Student: The target is the UPF0235 protein GF309_12370 from the Asgard group.

Its sequence: MSVSKEVIWQADAGTFLRVFVKPRSGKRNLLEEMTKNTIQLNLKSSARRGKANKELLKRVSKVLGISSGDISLVAGQRSRDKTLLIPSMEPDEIIEAFESLKEE

The starting minibinder, 90 residues: SEEATAILDELTGKAVEIPDRLHDLIPVDREASHRTINKLKRQAEEVAKAQDPDSADGKAIAKNVRLLTAFADSLLERVDEQDAERRRAQ

Where does it sit?

Tutor: Against the target's strands and nearby loops. From binder helix 3, L67 and F71 cover a largely hydrophobic patch including target W9, F16 and V74, while helix 1 touches target A75. All structures and outcomes here are computed, and none is confirmed by experiment.

Student: Suppose the binder gets E77K/R78H. What happens to binding?

Tutor: It probably weakens. On helix 3, E77 sits near the like-charged target D12, and R78 lies against target W9. Losing arginine's long side chain may outweigh any charge relief, but the candidate has no reliable pose, and the mutations aren't separated.

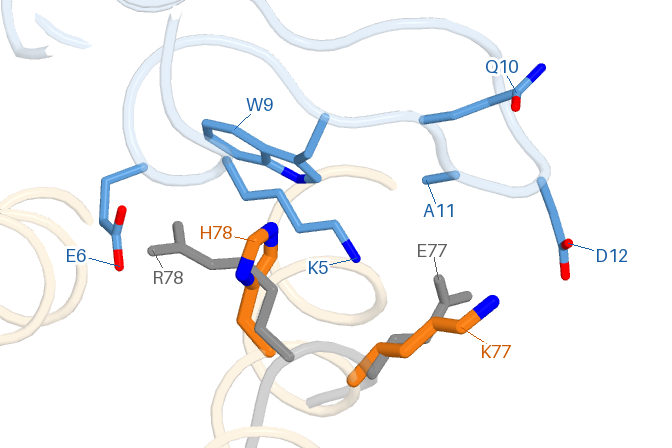
E77K/R78H near target K5, W9 and D12, with old side chains gray, new ones orange and target residues blue. Only one of the repeated predictions is pictured each time, with dashes for its possible hydrogen bonds; the discussion ignores those that don't recur across predictions.

Student: Would L67Y/A70R be predicted to bind more weakly than the running best, or more strongly?

Tutor: Far more weakly, most likely. Binder L67 rests on target S72 and V74, and A70 grazes target A13 and F16. No clear pose emerges; tyrosine's bulk or arginine's charge may suit this greasy patch poorly.

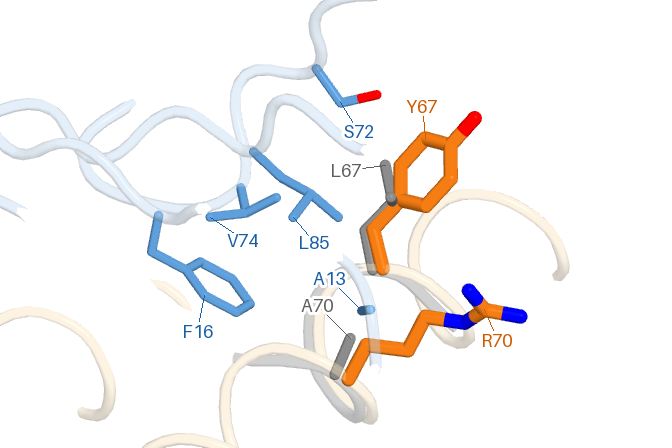
L67Y/A70R overlaid on the earlier pose, with target A13, F16, S72 and V74.

Student: Does T5V leave binding unchanged?

Tutor: Yes, roughly, in the prediction. Neither threonine nor valine at this helix 1 position keeps contact with the target.

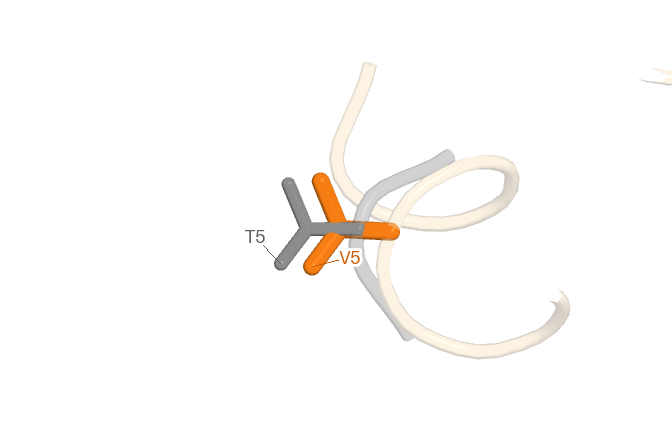
T5V, with no target residue close enough to draw.

Student: Will the target be bound less tightly after T12E/E45R?

Tutor: No, about equally tightly, as modelled. Binder position 12 trades contact with target A75 for Q77, perhaps an even exchange. Position 45, on helix 2, makes no lasting contact either way. The start remains the running best.

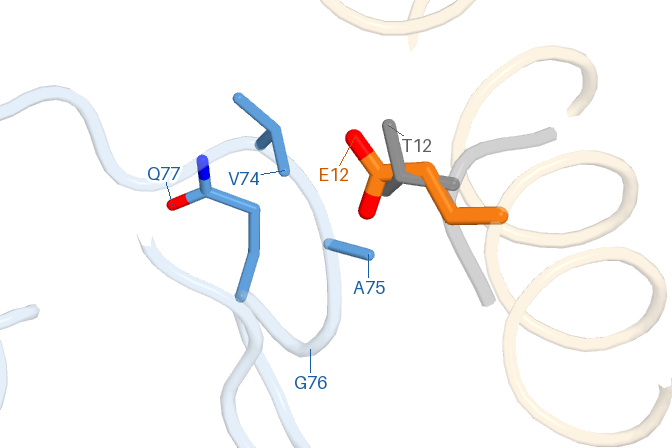
T12E beside target A75 and Q77.

Student: Suppose L67M/R78Q goes in. What then?

Tutor: Binding probably weakens, and the pose is uncertain. Flexible methionine may fit target V74 less snugly than leucine, and glutamine may cover target W9 less well than arginine. Either could be responsible.

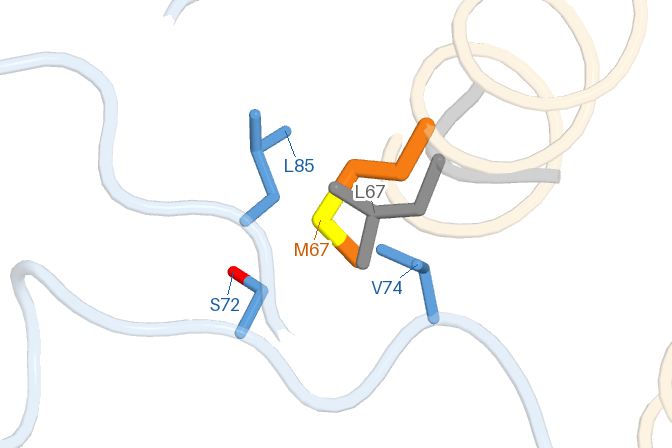
L67M beside target S72, V74 and L85.

Student: Would T12K/E81H be expected to bind more weakly or more strongly?

Tutor: More weakly, most likely. Histidine gives up the negative charge that pairs binder E81 with target K5, while lysine puts a long, charged chain where T12 meets target A75. Without a dependable pose, the cause stays open.

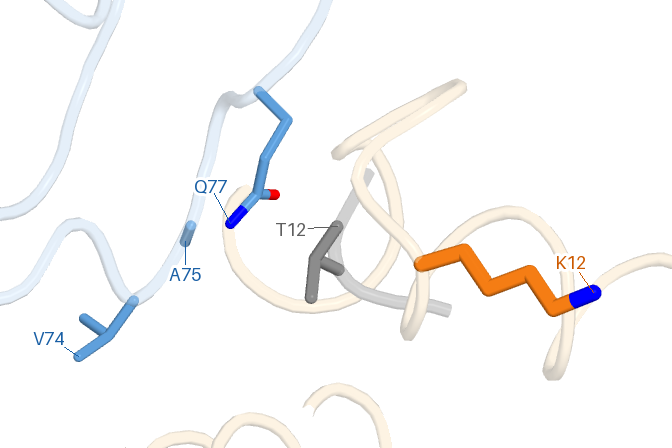
T12K overlaid on the earlier pose, with target V74, A75 and Q77.

Student: Does A70G/E77D leave binding unchanged?

Tutor: No, predicted binding drops sharply, with no settled pose. Glycine removes the methyl near target A13 and F16, and aspartate keeps a negative charge near target D12. Both favor helices less than the residues they replace, so helix 3 may suffer.

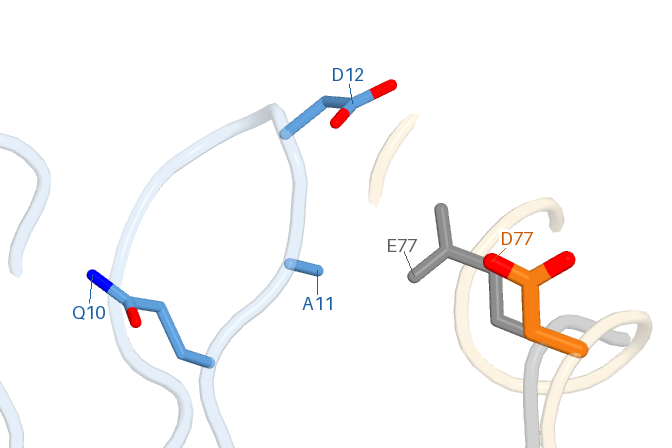
E77D near target Q10, A11 and D12.

Student: Will T5I loosen the hold on the target?

Tutor: No, it is expected to stay about the same. Isoleucine, like valine, finds no steady partner on the target, so its hydrophobic surface apparently goes unused.

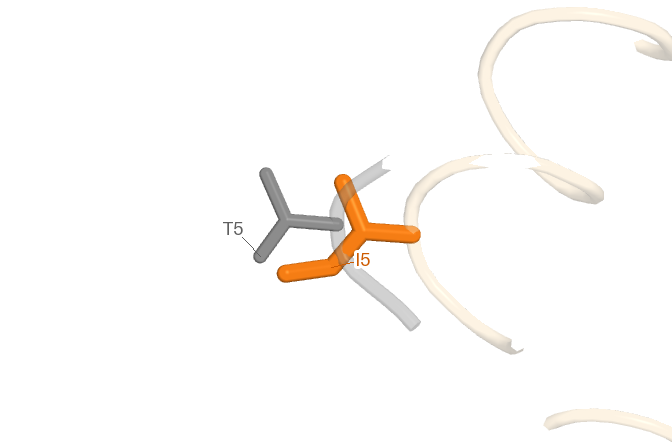
T5I, with no target residue within drawing range.

Student: Suppose A44G/A70M is introduced. How does binding respond?

Tutor: It likely improves, and this becomes the running best. Where alanine only brushes the target, M70 nestles against target A13 and L85, plausibly filling hydrophobic space. Binder V16 also gains a backbone hydrogen bond to target R18 and contact with target K82. Position 44, on helix 2, has no steady contact, though an indirect contribution remains possible.

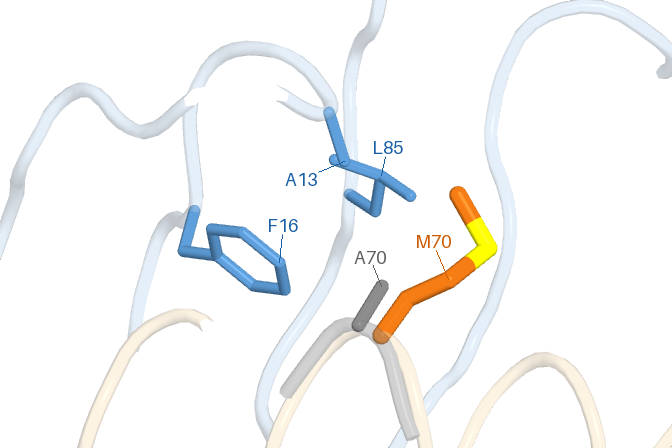
A70M with target A13, F16 and L85.

Student: Would adding L67D/L75A make predicted binding weaker or stronger?

Tutor: Much weaker, most likely, and the binder can't be placed reliably. Burying aspartate against target V74 would be costly, and alanine may lose binder L75's light touch on target W9.

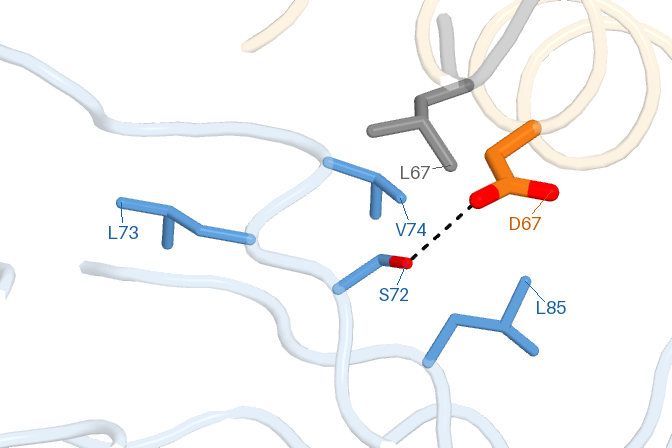
L67D beside target S72, V74 and L85.

Student: Does S74F/E77K leave binding as it is?

Tutor: No, computed binding falls steeply. Binder S74 hydrogen-bonds to target W9 and tucks against F16; phenylalanine cannot make that bond and may crowd both rings. E77K also changes a residue touching target A11. No trustworthy pose distinguishes these effects.

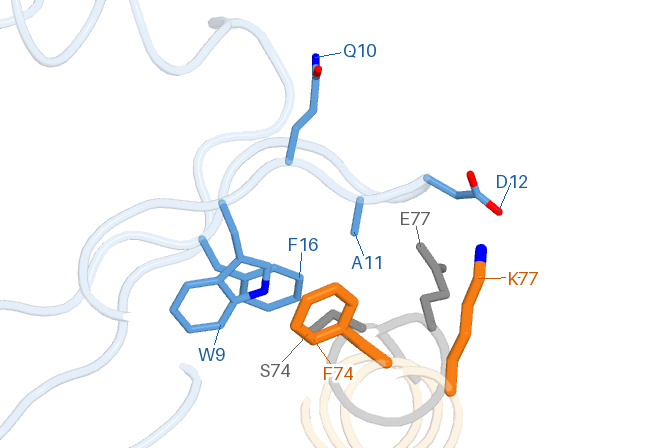
S74F/E77K with target W9, A11, D12 and F16.

Student: Will the target be held less tightly after D20E?

Tutor: Yes, less tightly, by prediction. On helix 1, either acid forms a salt bridge with target R18 and sits near target D81. However, binder V16 loses its contacts with target R18 and K82, and M70 loses target L85. The extra methylene may nudge the binder out of position.

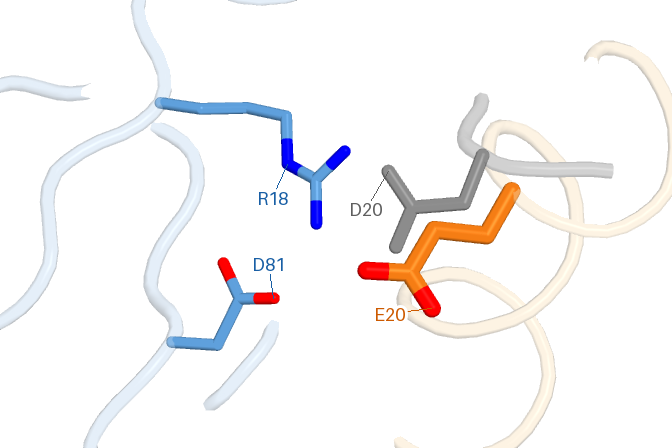
D20E with target R18 and D81.

Student: Suppose the binder carries D9Y/F71H. What follows?

Tutor: Binding probably weakens greatly, leaving no convincing pose. Binder D9 forms a salt bridge with target R78, and F71 contacts target W9, F16, V74, A75 and T83. Tyrosine removes the charge, and histidine puts a smaller, polar ring at the hydrophobic center. Both could hurt.

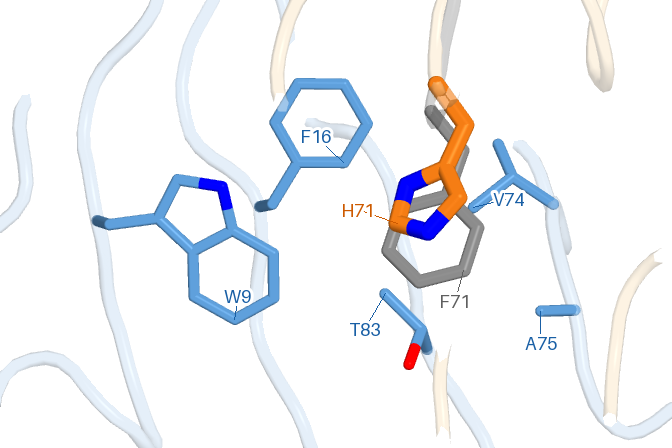
F71H overlaid on the earlier pose, with target W9, F16, V74, A75 and T83.

Student: Would the binder's R78Y variant be predicted to bind more weakly or more strongly?

Tutor: Far more weakly, most likely. Arginine lies against target W9, possibly attracting the ring through a cation–π interaction that neutral tyrosine cannot supply. The new pose is too uncertain to confirm this.

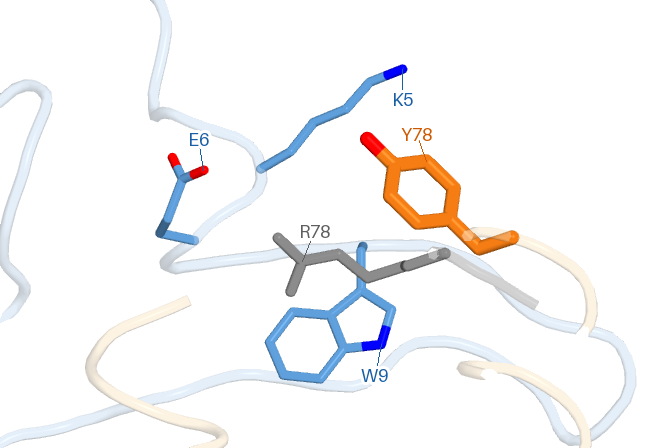
R78Y overlaid on the earlier pose, with target K5, E6 and W9.

Student: Does N64R leave binding unchanged?

Tutor: No, predicted binding rises greatly, and the mutation joins the running best. On helix 3, asparagine has no steady partner, whereas arginine leans on target Q77 and hydrogen-bonds to it, presumably thanks to its reach. Meanwhile, binder T12 gives up its contacts with Q77, and V16 leaves target D81.

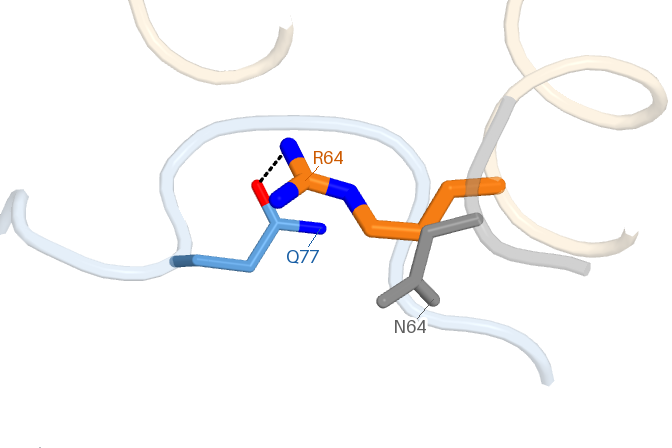
N64R with target Q77.

Student: Will the target be bound less tightly after V16T/P19E?

Tutor: No, much more tightly, as modelled, so both helix 1 mutations are kept. P19 only skims the target, but E19 forms a salt bridge with target R18, hydrogen-bonds to T83 and rests against W9. Position 16 stays marginal. Binder H23 swaps its hydrogen bond to target E6 for one to the N37 backbone and gains contact with R18. Binder L25 meets target E6, while R64 loses target Q77. E19 looks important, but no candidate isolates it.

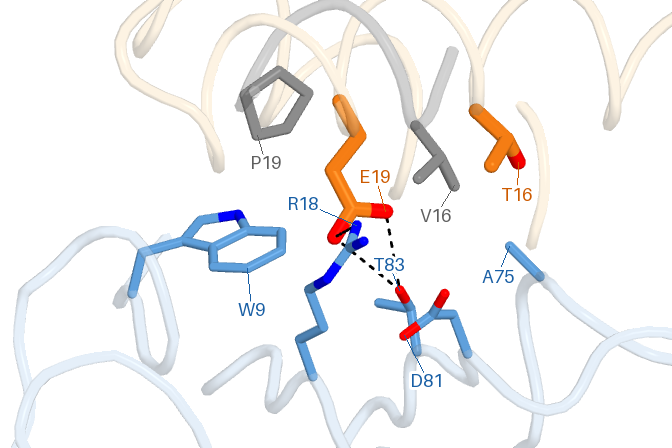
V16T/P19E with target W9, R18, A75 and T83.

Student: Suppose R78Q alone is added to this binder. What happens?

Tutor: Binding probably weakens severely, with no dependable pose. Glutamine, like tyrosine, lacks the positive charge, which supports the inference that target W9 favors arginine's long, cationic side chain here.

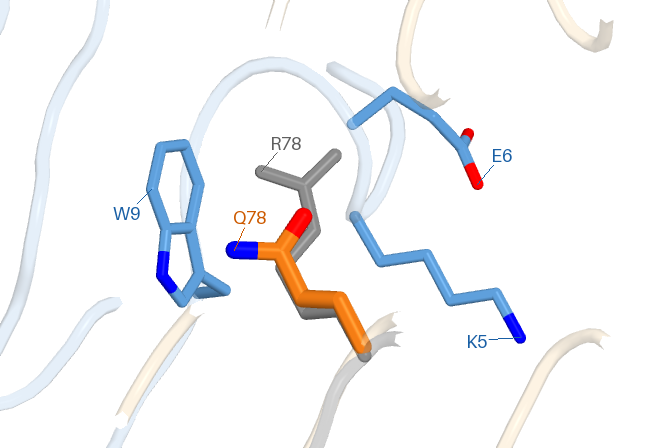
R78Q overlaid on the earlier pose, with target K5, E6 and W9.

Student: Which design is best overall?

Tutor: The one carrying V16T/P19E/A44G/N64R/A70M. It has a confidently modelled interface and is predicted to bind far better than the start.

Its sequence: SEEATAILDELTGKATEIEDRLHDLIPVDREASHRTINKLKRQGEEVAKAQDPDSADGKAIAKRVRLLTMFADSLLERVDEQDAERRRAQ

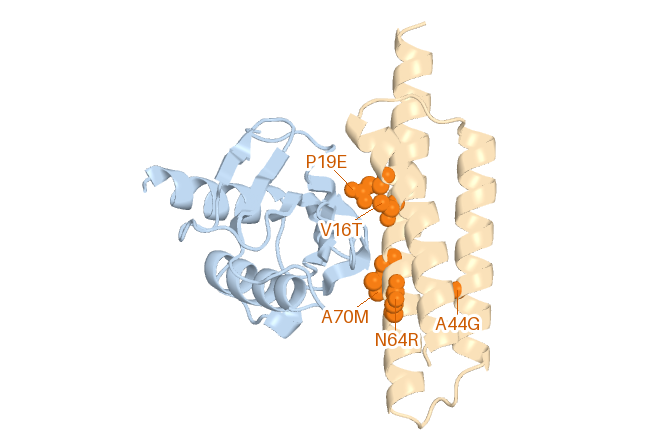
The final complex, with the target pale blue, the binder pale orange and side chains that differ from the start as orange spheres.

Student: What does this target want from a binder?

Tutor: On helix 3, the predictions favor hydrophobic L67, M70 and F71 over target A13, F16 and V74, with a small hydrogen-bonding S74 and an arginine at 78 beside target W9. The evidence for that arginine is the most direct, since the others change only in pairs.

On helix 1, they favor acids facing target arginines: D9 for target R78, and E19 and the shorter D20 for target R18. Binder H23 and L25 extend the interface around target E6, and binder E85, on helix 3, pairs with target K5. Arginine is also favored at 64, though its contact doesn't persist in the final design.

They argue against charged or polar groups on the hydrophobic patch, bulk at 74 and glycine at 70, all judged from paired mutations, and more directly against lengthening D20 or replacing binder R78. Added hydrophobicity at position 5, away from the contacts, offers no predicted gain.